Nanobody design against a Reichenbachiella tetratricopeptide repeat protein

The surface covered by the binder was a patch of helices and a short connecting loop on a tetratricopeptide repeat protein from Reichenbachiella sp. It mixed leucines and an isoleucine with polar and charged side chains, and the loop was rich in small residues. The binder was a 120-residue nanobody. Every structure described here, and every gain, loss or tie, was a computational estimate rather than a measurement.

Target sequence, possibly a single domain of the protein: KGEYLQAIETFKSGPQSEMTPVYQAMCYLKTDQVNKAIEHLNEALGSSHLIVNQTAEWYLALAYLKENKVNKAQGLLKKITTEKQLYYKQALEILNKIS

Starting nanobody: QVQLQESGGGLVQAGGSLRLSCAASGSISSIYIMGWYRQAPGKQRELVAHSLSDGVIYYADSVKGRFTISRDNAKNTVYLQMNSLKPEDTAVYYCNAVVPVSSTRRERYWGQGTQVTVSS

Predicted starting complex, target first:
Amino acid sequence: KGEYLQAIETFKSGPQSEMTPVYQAMCYLKTDQVNKAIEHLNEALGSSHLIVNQTAEWYLALAYLKENKVNKAQGLLKKITTEKQLYYKQALEILNKIS
Amino acid sequence: QVQLQESGGGLVQAGGSLRLSCAASGSISSIYIMGWYRQAPGKQRELVAHSLSDGVIYYADSVKGRFTISRDNAKNTVYLQMNSLKPEDTAVYYCNAVVPVSSTRRERYWGQGTQVTVSS
């Protein structure tokens, strides 16, 4: 919690405002509103900041897994892993479990 | 710079079909996202559908089953096939592209918009 506040302060102010849909999606995932999460995550994919794009792709993969849409999740997870994105280690772990 | 040119809008009766096209031109090596937004009078612009370069597609709930997005990466062109049109689909439709411009940044580009009007 405090660590998240400090990480946010190291971001430039632009990335902070574009992260809002990701934070909303995380809340929707926690409350099992997966369709709402997917909607907000798709909005975040268009961010001008790579960190926001990669975070959104990661949570989008998790959202598809929560809906049992394994093929869509695998496509994103393979991309995250191949491109060595921010969450690539976690994506590889999941790919190993579902392969 | 990237320029987006929409075509295919117009007036159509409810239940009819239209196909929108949007071609991207300029200095482009790849395009991460191509898609369509729309804005009805007095409302906020909303995401209708988009396609990632790897083939992952999203549709808004209001258009699922009626609209189909497709993408030709060789031509940097995206299409929106709109079937079973309703008066509620009346809006200006904007092409949107998200393009990598460096290893850490993307740029978002918009077309000028094309009017779709669905009469009852």

Residues are numbered sequentially along each chain, not by an antibody scheme. In the starting model, the nanobody's Tyr32 (CDR1) hydrogen-bonded to target Glu57, while its Ile33 (CDR1) and Leu52 (CDR2) lay against target Leu45. Framework Leu47 and the CDR2 residues His50 and Tyr58 gathered around target Asn42, and CDR3 ran along the target loop. Each variant carried one nanobody edit and was compared with the template, meaning the best design up to that point.

1. It seemed that T104M, placed in the template's CDR3, was inconsequential for predicted binding. Thr104 had formed a backbone-to-backbone hydrogen bond with target Leu50, and methionine kept it. Such a bond needs no particular side chain, which may explain the tie. Contacts shifted elsewhere, including a new hydrogen bond from the backbone of nanobody Ile57 to target Lys72, but without net benefit. The starting design remained the template.

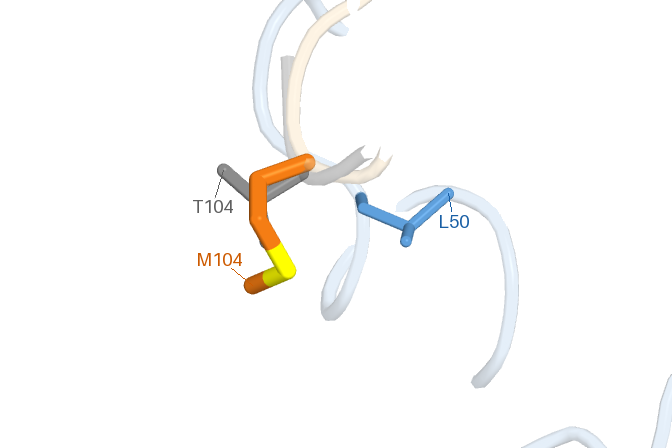
T104M beside target Leu50, with the old side chain in gray, the new one in orange and the target in blue. These views use one predicted model apiece and draw its polar contacts as dashes; some don't hold up in repeat predictions, and the text doesn't count them.

2. With R108V in CDR3, predicted binding came out weaker than for the template. Arg108 had only grazed target Glu43 and Gly46, whereas valine rested against Ser48. However, nanobody Thr104 lost its backbone bond to target Leu50, and nanobody Arg106 came near the similarly charged target Lys79. The edit may have shifted CDR3 at a cost that outweighed the new contact. Arg108 was kept.

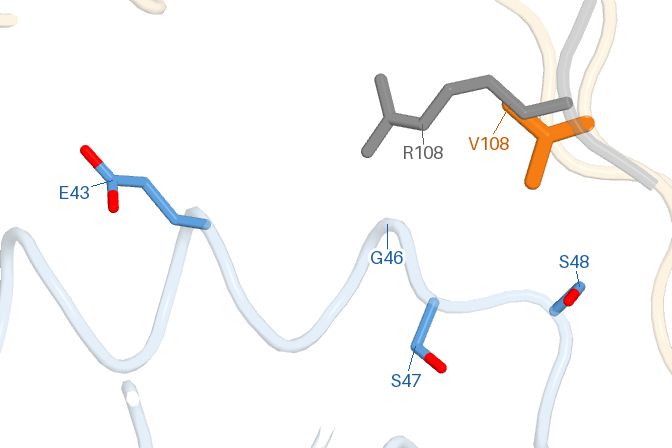
R108V with target Glu43, Gly46, Ser47 and Ser48.

3. The Y58V variant's predicted affinity was far lower than the template's. In CDR2, Tyr58 had spread across Ile38, Glu39 and Asn42 on a target helix. With valine, the complex could not be modelled reliably. A short branched side chain probably could not cover the surface spanned by the ring, and the edit was dropped.

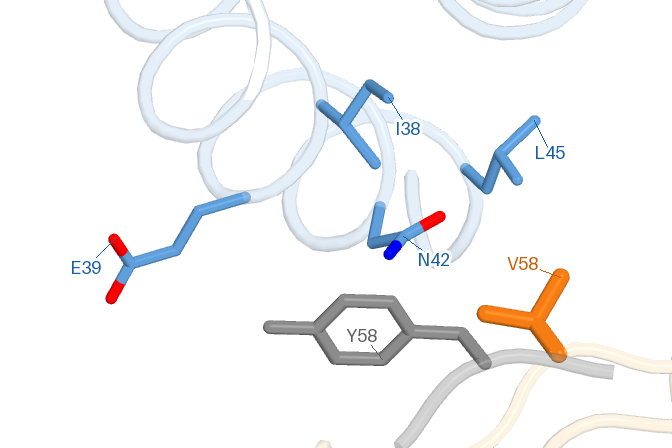
Y58V with target Ile38, Glu39, Asn42 and Leu45.

4. Under R106L in CDR3, modelled binding was essentially unaffected. Arg106 had leaned on target Ser48 and joined it in a backbone-to-backbone hydrogen bond. Leucine preserved that bond and lay against target Gly46, Leu50 and Asn53. Nanobody Ile57 and Arg108 also gained hydrogen bonds, to target Lys72 and the Leu45 backbone respectively. The positive charge at 106 thus appeared dispensable, but the added contacts brought no advantage, and the template stood.

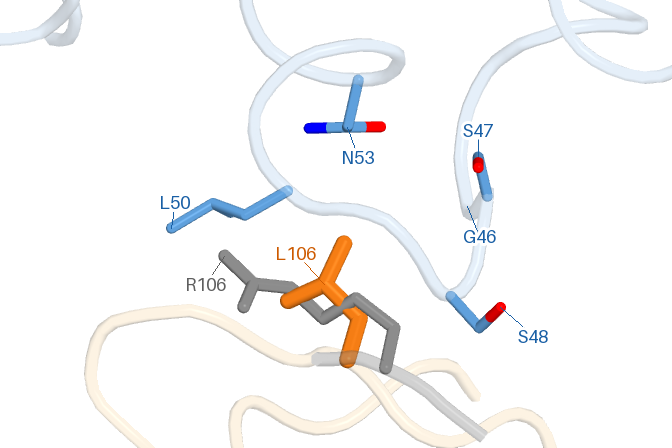
R106L with target Gly46, Ser47, Ser48, Leu50 and Asn53.

5. It seemed that R106Y was favorable to predicted binding. In place of arginine's close association with target Ser48, tyrosine lightly brushed Gly46, Ser47, Ser48, Asn53 and Lys79. Nanobody Ile57 and Arg108 gained the same hydrogen bonds as under R106L, so those bonds alone could not account for the improvement. A broad, neutral ring may have suited this stretch of loop, though such faint contacts left the reason unclear. This variant became the template.

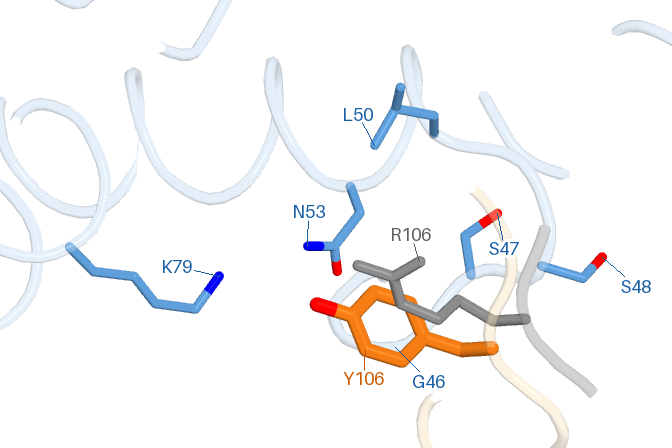
R106Y with target Gly46, Ser47, Ser48, Leu50, Asn53 and Lys79.

6. With Y106V, computed binding came out far weaker than for the new template. The tyrosine's light contacts around the target loop gave way to a model with no dependable binding arrangement. Since leucine had been tolerated here, loss of aromaticity was an incomplete explanation. Valine is shorter and branches next to the backbone, so it may have lacked reach or altered the shape of CDR3. Tyr106 stayed.

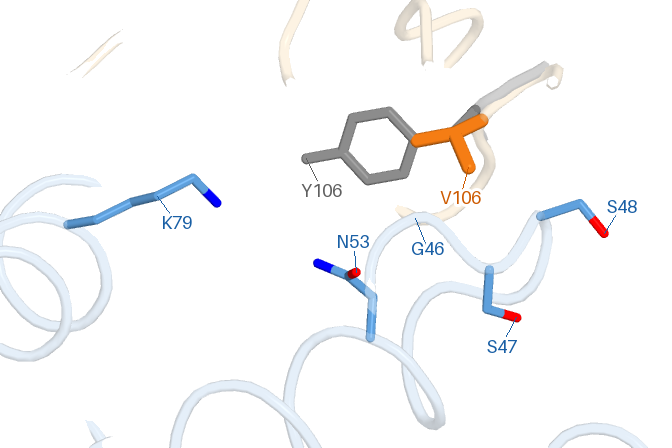
Y106V, laid onto the template's pose, with target Gly46, Ser47, Ser48, Asn53 and Lys79.

7. The Y32N variant's affinity was predicted to be much lower than the template's. In CDR1, Tyr32 had hydrogen-bonded to target Glu57 and rested against Lys79. The asparagine variant could not be placed on the target with any certainty. Asparagine can also donate hydrogen bonds, but it probably lacked the length and surface of tyrosine. The edit was discarded.

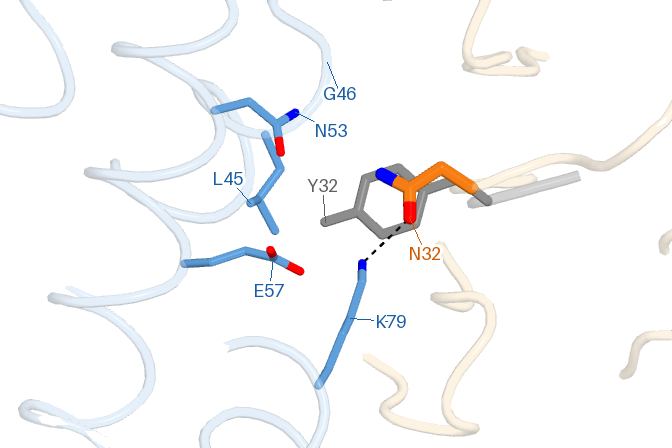
Y32N with target Leu45, Gly46, Asn53, Glu57 and Lys79.

8. Under I33S, also in CDR1, modelled binding was far worse. Ile33 had made a hydrophobic contact with target Leu45, and with serine no trustworthy complex emerged. A small polar side chain would be a poor cover for leucine, which suggested that burying Leu45 was central to the interface. Ile33 was retained.

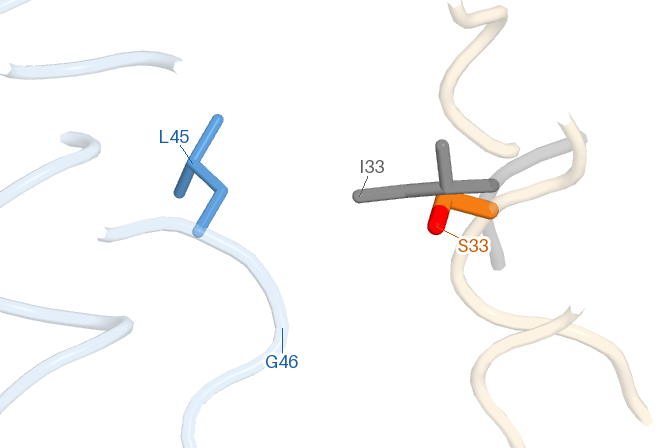
I33S with target Leu45 and Gly46.

9. It appeared that Y58W made little difference to predicted binding. Tryptophan kept the tyrosine's contacts with target Glu39 and Asn42, though not the one with Ile38. Set beside Y58V, this suggested that a broad aromatic face mattered more than the tyrosine hydroxyl. The larger ring offered no gain, so the template kept Tyr58.

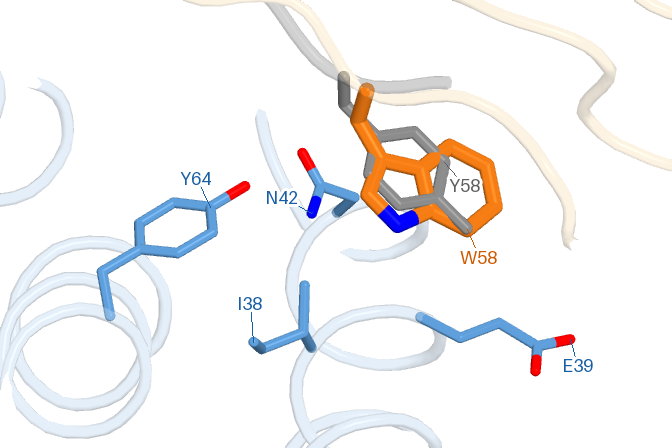
Y58W with target Ile38, Glu39, Asn42 and Tyr64.

10. With H50Y in CDR2, predicted binding fell far below the template's. His50 had hydrogen-bonded to target Asn42 while fitting against both Asn42 and Leu45. Tyrosine left the nanobody's placement unresolved. Its larger ring may have crowded the site, and its hydroxyl would sit farther out than histidine's bonding nitrogens. His50 remained.

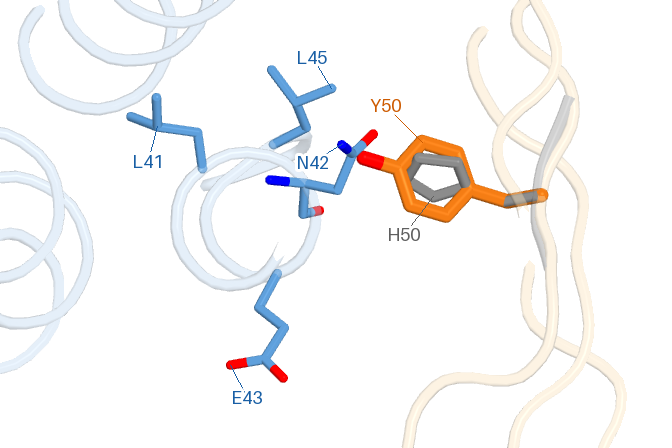
H50Y, laid onto the template's pose, with target Leu41, Asn42, Glu43 and Leu45.

11. The Y58R variant's computed affinity was far lower than the template's. Arginine might in principle have paired with Glu39, which lay beside Ile38 and Asn42 in the target patch under Tyr58, but no credible bound structure was obtained. Length and a complementary charge apparently could not replace an aromatic ring. The edit was not adopted.

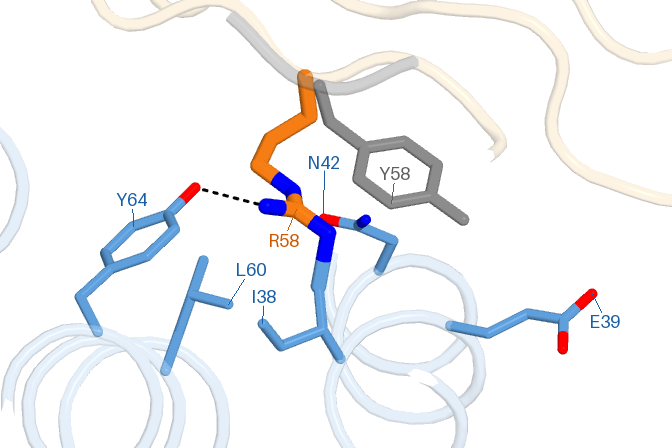
Y58R with target Ile38, Glu39, Asn42, Leu60 and Tyr64.

12. Under Y32R, predicted binding was worse. Where tyrosine had hydrogen-bonded to target Glu57 and leaned on Lys79, arginine formed a salt bridge with Glu57 and a hydrogen bond with Asn53. It also brought a positive charge close to Lys79. Elsewhere, nanobody Tyr106 settled against target Ser48, but Arg108 lost its bond to the target's Leu45 backbone. Repulsion and that lost bond may have outweighed the salt bridge, a reminder to inspect all the neighbors of a new charge. Tyr32 stayed.

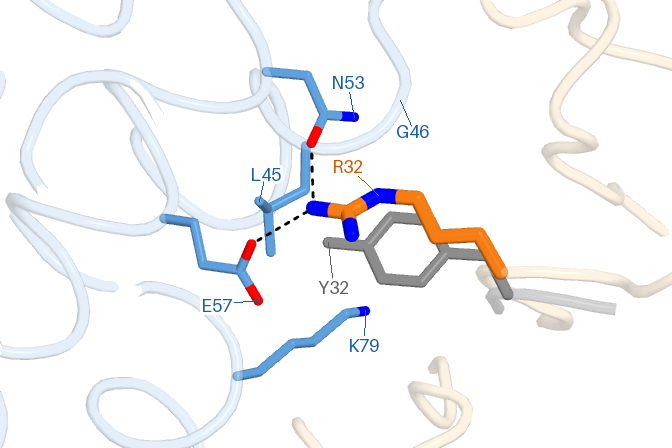
Y32R with target Leu45, Gly46, Asn53, Glu57 and Lys79.

13. It seemed that R108G was highly unfavorable to predicted binding. In this template, Arg108 hydrogen-bonded to the backbone of target Leu45, and the glycine variant yielded no reliable complex. Glycine removes the side chain and may also have loosened CDR3. Together with R108V, this pointed to the value of a long hydrogen-bond donor here, and the template was unchanged.

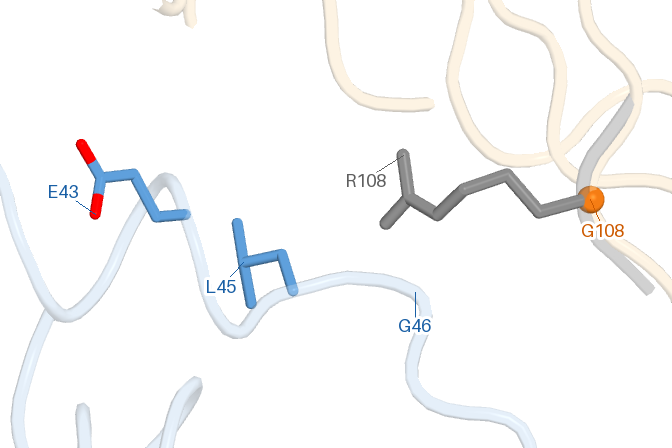
R108G, laid onto the template's pose, with target Glu43, Leu45 and Gly46.

14. With Y58T, modelled binding came out much weaker than for the template. Tyrosine's coverage of target Ile38, Glu39 and Asn42 was replaced by an uncertain binding arrangement. Threonine offers a hydroxyl on a side chain about the size of valine, so the result again implicated the missing ring. The edit was set aside.

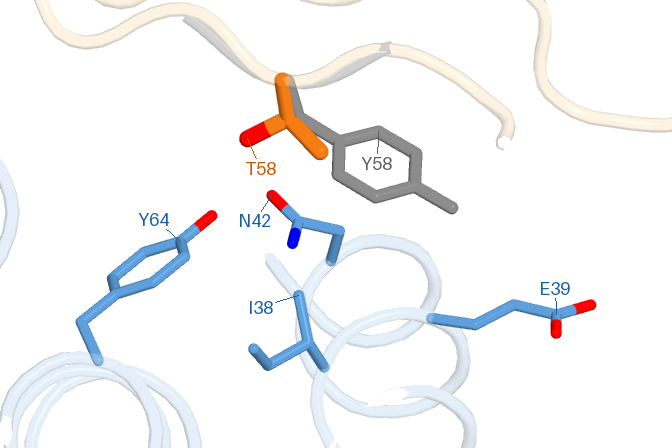
Y58T, laid onto the template's pose, with target Ile38, Glu39, Asn42 and Tyr64.

15. The L52I variant's predicted affinity was far higher than the template's. In CDR2, Leu52 had contacted target Leu45. Isoleucine kept that contact and also reached Lys79, while nanobody Tyr106 settled against target Ser48. The two isomers differ only in branching, so the gain probably came from shape, perhaps a closer fit between Leu45 and the hydrocarbon part of Lys79. This variant became the template.

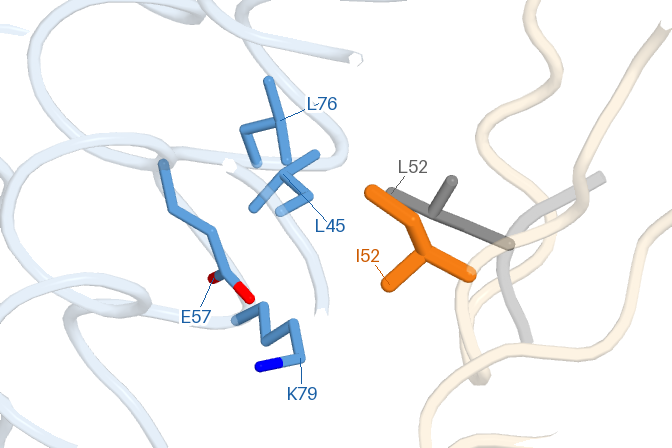
L52I with target Leu45, Glu57, Leu76 and Lys79.

16. Under Y32A, computed binding was far worse. In the updated template, Tyr32 lay against target Asn53 and Glu57 and hydrogen-bonded to the latter. Alanine made no persistent contact with the target, and a new contact between nanobody Val56 and target Lys72 did not compensate. As with asparagine, the side chain was probably too short. Tyr32 was kept.

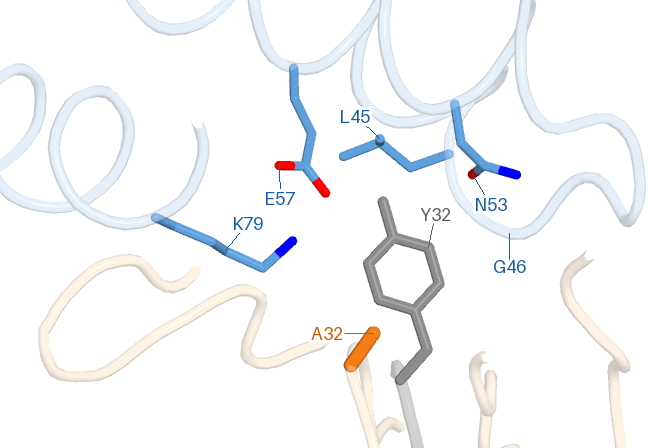
Y32A with target Leu45, Gly46, Asn53, Glu57 and Lys79.

The best design overall was L52I/R106Y, which was predicted to bind far better than the starting nanobody and had a confidently modelled interface.

Final nanobody: QVQLQESGGGLVQAGGSLRLSCAASGSISSIYIMGWYRQAPGKQRELVAHSISDGVIYYADSVKGRFTISRDNAKNTVYLQMNSLKPEDTAVYYCNAVVPVSSTRYERYWGQGTQVTVSS

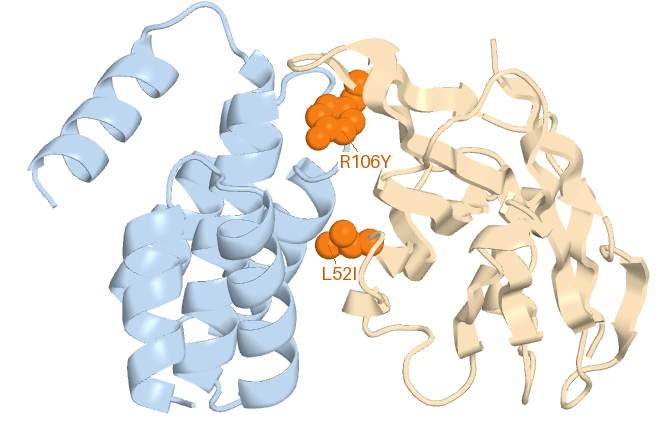
The final complex, with the target in pale blue, the nanobody in pale orange and the side chains changed by L52I/R106Y as orange spheres.

The predictions favored a binder that covered target Leu45 with well-fitted hydrophobic side chains, namely Ile33 and Ile52. On the helix bearing target Asn42, they favored a compact hydrogen-bonding histidine at nanobody position 50 and an aromatic ring, tyrosine or tryptophan, at 58. Facing target Glu57 and Asn53, they preferred Tyr32, a long, neutral hydrogen-bond donor.

Along the target loop, the final model relied on bonds to the backbone. Nanobody Thr104 paired with Leu50, Tyr106 paired with Ser48, and Arg108 reached Leu45 and Gly46. Position 104 tolerated methionine, whereas 106 did best with tyrosine and 108 with arginine. The nanobody's Leu47, Val56, Ile57 and Val98 also made contacts but were never varied. Neither was its Asp54, which sat near the similarly charged target Glu83.

The predictions argued against short side chains at nanobody positions 32, 58, 106 and 108, serine at 33 and the bulkier tyrosine at 50. They also disfavored arginine at 32 or 58, even though each position had a target glutamate nearby.